User: The target is SepF, a cell division protein from archaea, and the binder is a nanobody.

Target sequence: MAHSPLYVKALPLQELDDVEIIKTEIRTGNILIVRITPLARKSVDETKLAITELTDHVKSIGGDIARLGEERIVITPPGVKIWRRETASPESAIPAVPLQKETLPGTS

Starting nanobody: QLQLVESGGGLVQPGGSLRLSCEASGFTFSISSMAWYRQAPGKQRELVAFIFSSGNTGYADSVKGRFTISRDNAKNTVYLQMNSLRPEDTAIYYCAKGNHPSYYEPSKYWGKGTPVTVSS

This is the structural model for those sequences.
Amino acid sequence: MAHSPLYVKALPLQELDDVEIIKTEIRTGNILIVRITPLARKSVDETKLAITELTDHVKSIGGDIARLGEERIVITPPGVKIWRRETASPESAIPAVPLQKETLPGTS
Amino acid sequence: QLQLVESGGGLVQPGGSLRLSCEASGFTFSISSMAWYRQAPGKQRELVAFIFSSGNTGYADSVKGRFTISRDNAKNTVYLQMNSLRPEDTAIYYCAKGNHPSYYEPSKYWGKGTPVTVSS
Repeated sequence: MAHSPLYVKALPLQELDDVEIIKTEIRTGNILIVRITPLARKSVDETKLAITELTDHVKSIGGDIARLGEERIVITPPGVKIWRRETASPESAIPAVPLQKETLPGTS
Repeated sequence: QLQLVESGGGLVQPGGSLRLSCEASGFTFSISSMAWYRQAPGKQRELVAFIFSSGNTGYADSVKGRFTISRDNAKNTVYLQMNSLRPEDTAIYYCAKGNHPSYYEPSKYWGKGTPVTVSS
């Protein structure tokens, strides 16, 4: 079978541990949409750590990663670039700034 | 079969140090994240320290600068070095494996815990 579909897969980030599962999914060559809100509601710091780890991994394989709105990130395999408007913050392999405008109320 | 065995807990005076160990078996340790959690009486279990398979680490704010998580993949062991201990660090400390088949519910991969008491 020379052809298989390219999937866009949606995954939640609920705990820091989910990062290892998402890293495994990155290797399948699909586009991932990761909903970060479950972890971000619990801990902004853990979410920053998770995004840093994912960014390091994606960069190591030549993929791309960016924020997709307030609640999600998109991860692409090598050969698929994420379009960025040139008037925004500089694009790069460096991750989008984590939830700077939203901190979970009552987190403590 | 998957096992996590914690050790190194005990009674220590404030300002003291302890080193916890967790020996793991029954899974591929080198590709798994590992963590230390703690539970004080009457409180919910909370994350203390986390280490990715890459070796990158993270800490709860309450322990930053005092605790260090590390791993030795050759020994299938994760460590928690606890310095400058305070009475509020008193808890049962649990080792946890990060990757679970259902990945939302890691409780199945907890160790039995090792008690730590910080008391003058």

What is the site like?

Reply: It is mostly helical and strongly acidic. Target residues L16, V19 and L49 form a hydrophobic patch, with E15, D17, D18, E20 and E53 nearby. The nanobody covers the patch with F50 and F52 of CDR2, while its S53 hydrogen-bonds to target E20, and its S54 and N56 to target E53. Numbering is sequential along each chain and follows no antibody scheme. All structures and binding effects here are computed estimates, untested by experiment.

User: What does S53→T + S54→T + G58→D + Y104→D do to the nanobody?

Reply: This variant is expected to reduce affinity, so the starting design remains the current lead. The two serines bond to target E20 and E53, G58 grazes target L49, and Y104 rests against target P12. The variant has no reliable modeled placement, so its contacts are unknown. Adding aspartates near an acidic surface may be unfavorable, but no substitution can be singled out.

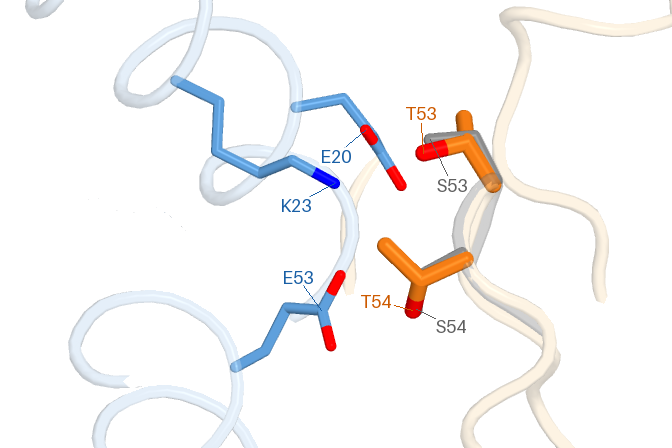
S53→T and S54→T are overlaid on the earlier pose near target E20, K23 and E53, with old side chains gray, new ones orange and target residues blue. Dashes in these pictures mark polar contacts in a single prediction; some don't hold up in repeat predictions, and the text doesn't count them.

User: What about F50→V + F52→H + S53→Q + G98→K?

Reply: Computed binding goes down. In the current lead, F50 lies against target L16 and D17, and F52 against target L16, V19, L49 and E53. The new arrangement is uncertain. A small valine and a polar histidine plausibly cover the patch less well, though the other substitutions may contribute.

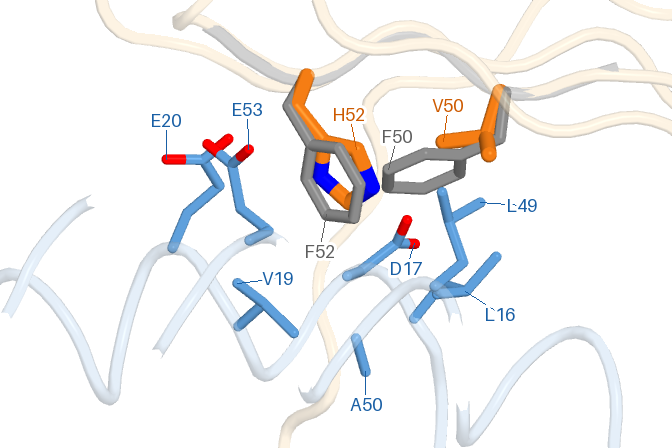
F52→H and F50→V are overlaid on the earlier pose beside target L16, D17, V19 and L49.

User: And F52→L alone?

Reply: Predicted binding is reduced. Leucine keeps the hydrophobic character, yet the variant cannot be placed with confidence. This suggests that the broad, flat phenylalanine ring matters for spanning target L16, V19 and L49.

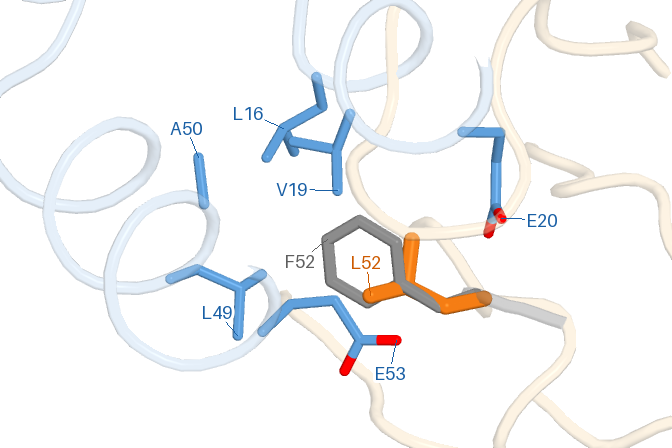
F52→L is shown on the earlier pose among target L16, V19, L49 and E53.

User: How does H100→K fare?

Reply: It is predicted to boost binding greatly, and this variant becomes the current lead. The histidine, in CDR3, only brushes target I21. Lysine packs against I21 and forms salt bridges with target E15 and D18. Its long, reliably positive side chain probably suits this acidic pair better than a shorter, mostly neutral histidine. Nearby, binder Y103 gains contact with target L11 and a hydrogen bond to the backbone of target P12, and binder S107 gains one to target E15.

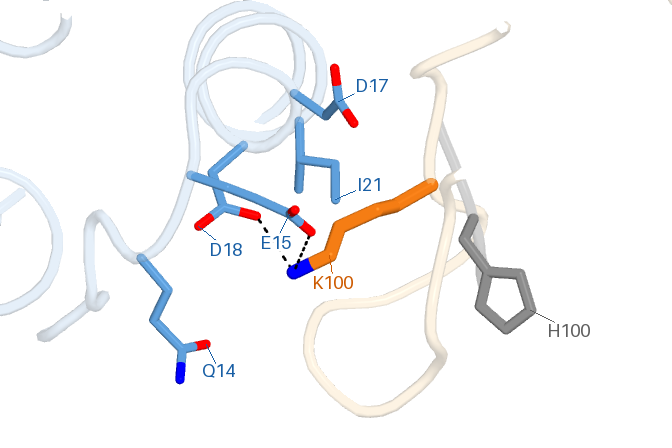
H100→K is shown with target E15, D18 and I21.

User: What happens with F52→E + S53→H + G98→N + S102→I?

Reply: Computed binding goes down sharply. Binder G98 and S102 make only glancing contacts, whereas S53 hydrogen-bonds to target E20 and K23, and F52 covers the hydrophobic patch. No dependable pose emerges. One likely cost is trading that ring for a negative charge close to target E53.

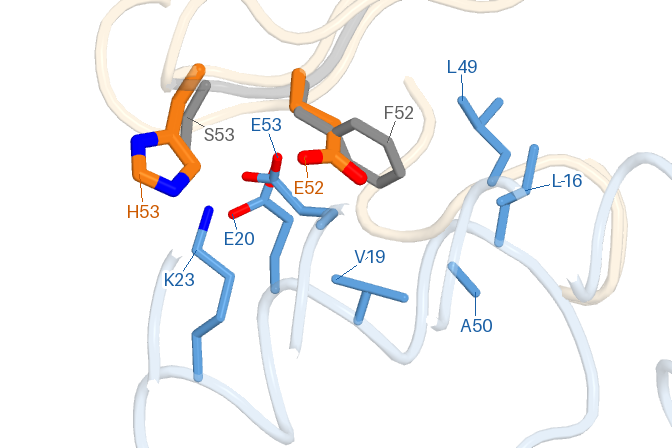
S53→H and F52→E are overlaid on the earlier pose near target L16, E20, K23 and E53.

User: And S53→R + K100→R + Y103→I?

Reply: This combination is expected to enhance affinity, and all three substitutions carry forward. R53 lies against target E20 without the serine's hydrogen bonds. R100 keeps the salt bridge to target D18 but loses the one to E15, and I103 touches target P12 and I21 without the tyrosine's hydrogen bond. In the framework, binder Y37 gains a hydrogen bond to target E46 and binder L47 reaches target L16, while in CDR1, S33 leaves target E20. Extra positive charge may help, but these mixed changes do not clearly explain the gain.

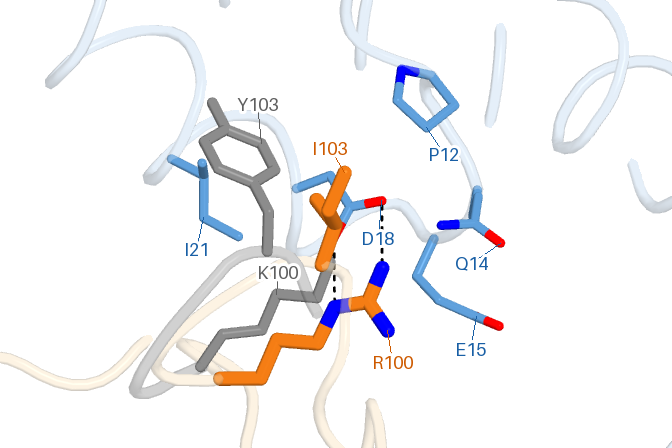
Y103→I and K100→R are shown near target P12, E15, D18 and I21, with the old binder laid onto the new pose.

User: What does F52→Y do?

Reply: It is predicted to diminish binding severely. Tyrosine adds only a hydroxyl, but the nanobody no longer has a well-defined position. The space among target L16, V19, L49 and E53 may not accommodate the extra length or polarity.

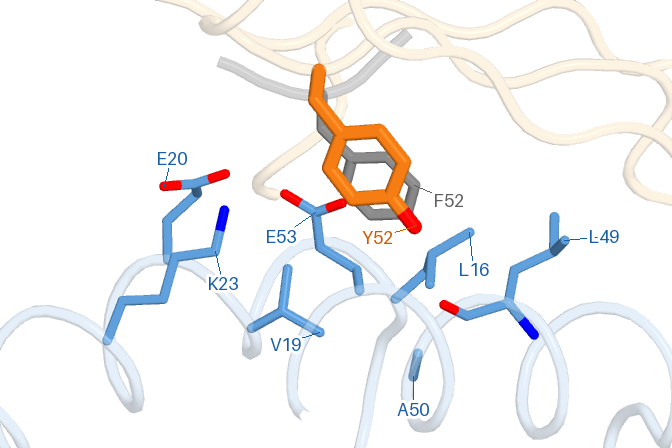
F52→Y is overlaid on the earlier pose beside target L16, V19, L49 and E53.

User: How about N99→V?

Reply: Predicted binding is greatly reduced. This CDR3 asparagine only skims target D17 and E20, and the valine variant has no trustworthy pose, so the contacts do not explain the loss. Asparagine might support the loop shape that presents binder position 100.

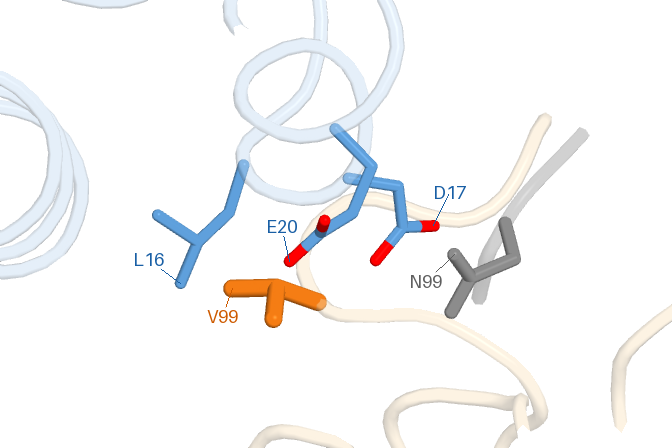
N99→V is shown on the earlier pose near target L16, D17 and E20.

User: And F50→M?

Reply: Computed binding drops steeply. F50 presses against target L16 and D17, and where methionine would sit is unclear. A flexible chain may be a poor replacement for the rigid ring, even though both are hydrophobic.

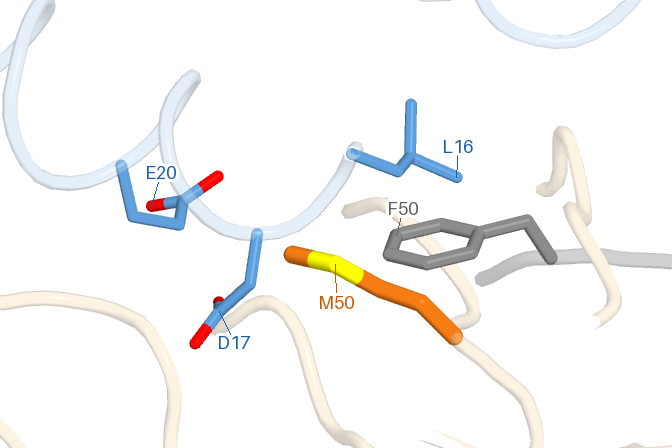
F50→M is shown with target L16, D17 and E20.

User: What comes of F50→Y + G58→M + I103→V + K108→E?

Reply: The variant is expected to reduce affinity substantially. The nanobody adopts a different pose, in which Y50 touches target L16 and hydrogen-bonds to D17, and M58 lies against target L16, V19 and E53. In CDR3, position 103 loses its packing with target P12 and I21, and position 108 loses its salt bridge to target E15. New contacts need not mean a better design when the whole interface rearranges.

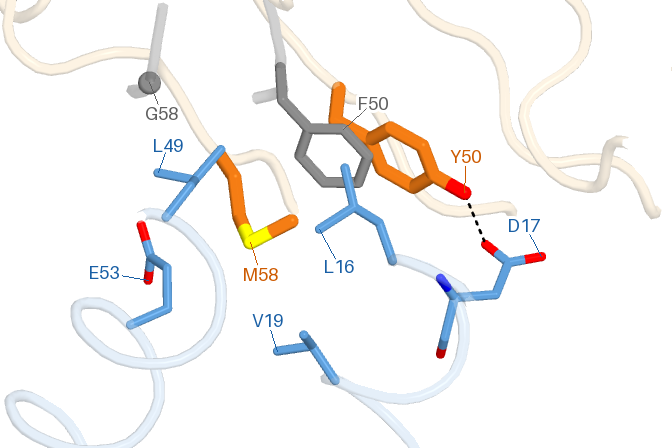
F50→Y and G58→M are shown with target L16, D17, V19, L49 and E53.

User: What about F52→L + G98→Y + N99→S?

Reply: Predicted binding is much reduced. The variant, whose placement is unresolved, loses the ring over the hydrophobic patch and alters two CDR3 residues that lightly touch target D17. F52→L is unfavorable alone in the starting design, so it probably contributes here.

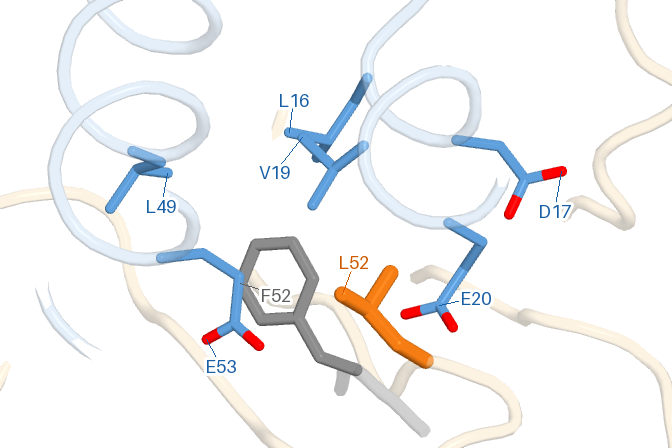
F52→L is shown among target L16, V19, L49 and E53.

User: And F52→N?

Reply: Computed binding falls far below that of the current lead. There is no convincing pose to inspect, but a short, polar amide presumably cannot replace phenylalanine's packing against target L16, V19 and L49.

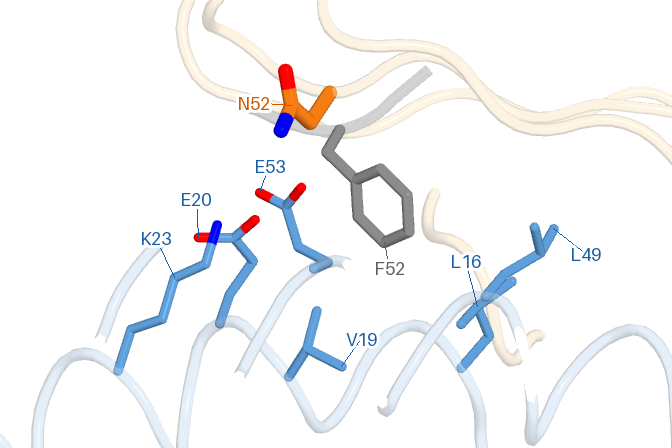
F52→N is overlaid on the earlier pose near target L16, V19, L49 and E53.

User: How does R100→K + I103→P + S107→G + K108→D compare?

Reply: Predicted binding is improved, making this the current lead. Where arginine bridges only to target D18, K100 pairs with both E15 and D18. Binder P103 has no steady contact with target P12 or I21, and positions 107 and 108 release target E15. The contacts of binder Y37 with target E46 and binder L47 with target L16 also disappear. Lysine's engagement of both acids may outweigh these losses, although its effect is not isolated and the proline and glycine could reshape the loop.

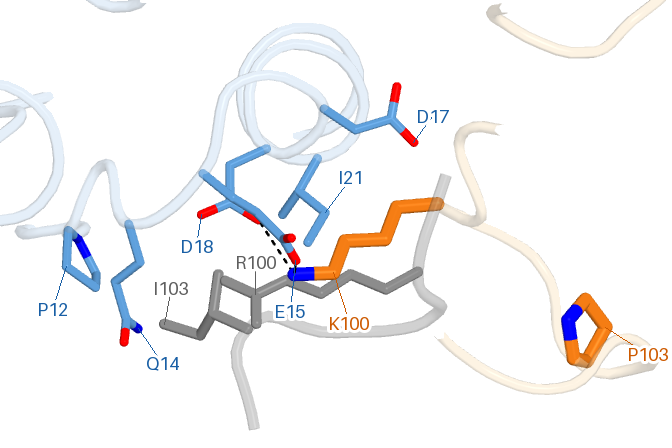
R100→K and I103→P are shown with target P12, E15, D18 and I21.

User: What does S54→K + N56→D + G58→L + P101→A do?

Reply: It is predicted to diminish binding markedly. Binder S54 and N56 both hydrogen-bond to target E53, G58 sits just within reach of target L49, and P101 has no stable contact. The new geometry is uncertain, but aspartate could repel E53 and leucine could crowd the interface.

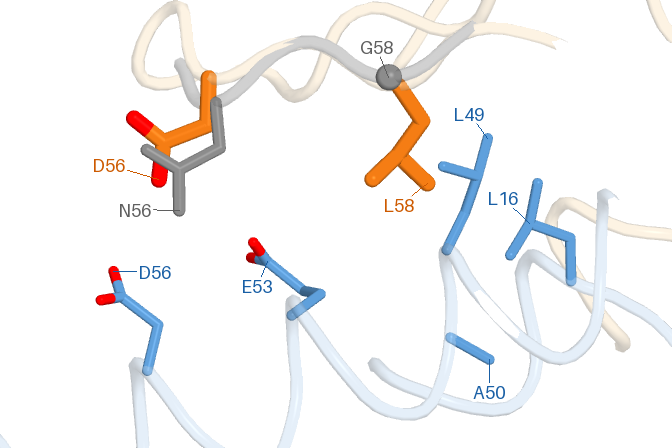
G58→L and N56→D are overlaid on the earlier pose near target L16, L49, E53 and D56.

User: And G58→L + G98→Y + K100→R + P101→K?

Reply: Computed binding goes down a long way. Two glycines that graze target L49 and D17 become bulky, and the lysine bridging target E15 and D18 is replaced. Without a reliable pose the cause is unclear. Arginine at position 100 appears in an earlier lead, so crowding or backbone strain at the glycines seems the likelier explanation.

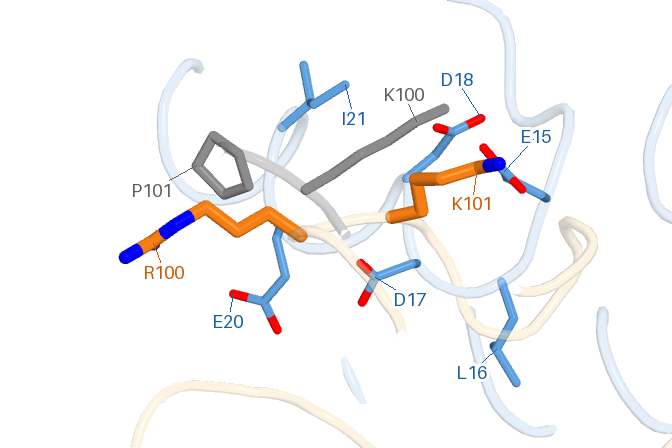
K100→R and P101→K are shown on the earlier pose near target E15, D17, D18 and I21.

User: What happens with F50→D + F52→Y + N99→H + K100→N?

Reply: This set is expected to reduce affinity greatly. It changes both rings that contact target L16, alters the asparagine beside target D17, and removes the charge that pairs with target E15 and D18. The resulting contacts cannot be assigned, and any of these changes could contribute.

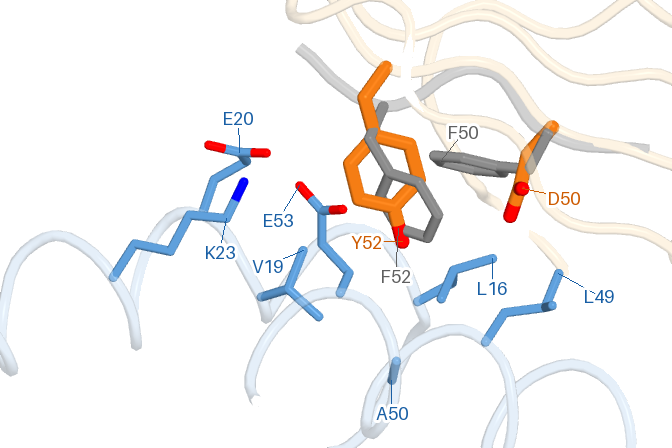
F52→Y and F50→D are overlaid on the earlier pose beside target L16, V19, L49 and E53.

User: Which design ranks highest overall?

Reply: The one carrying S53→R + H100→K + Y103→P + S107→G + K108→D relative to the start. Its predicted binding is greatly improved, and its interface is modeled with confidence.

Its sequence: QLQLVESGGGLVQPGGSLRLSCEASGFTFSISSMAWYRQAPGKQRELVAFIFRSGNTGYADSVKGRFTISRDNAKNTVYLQMNSLRPEDTAIYYCAKGNKPSPYEPGDYWGKGTPVTVSS

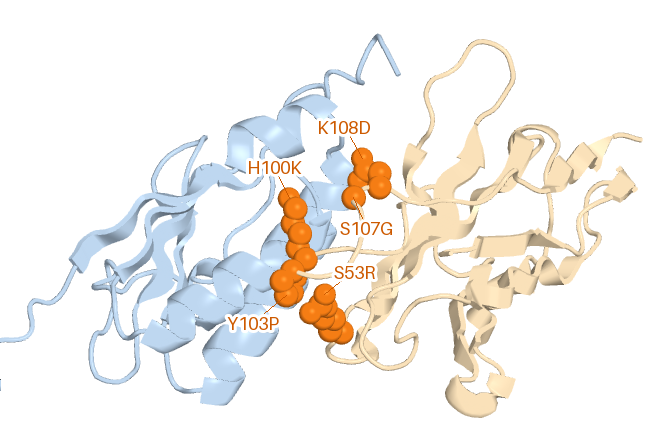
The whole complex is shown with the target pale blue, the binder pale orange and side chains that differ from the start as orange spheres.

User: What does this target want from a binder?

Reply: The predictions favor phenylalanine at binder positions 50 and 52, with F50 on target L16 and F52 across target L16, V19 and L49. They also favor lysine at binder position 100, reaching target E15 and D18. Around this core, the best design keeps small hydrogen-bonding residues, S54 and N56, facing target E53, and places R53 against target E20, though none of these is tested alone. Its framework adds L47 against target E46 and a salt bridge from D61 to target K48.

The predictions disfavor replacing either phenylalanine, even conservatively, and swapping binder N99 for valine. Bulky residues at binder G58 or G98 and new acids facing the target's acidic helices also look risky, although that evidence comes only from combined substitutions.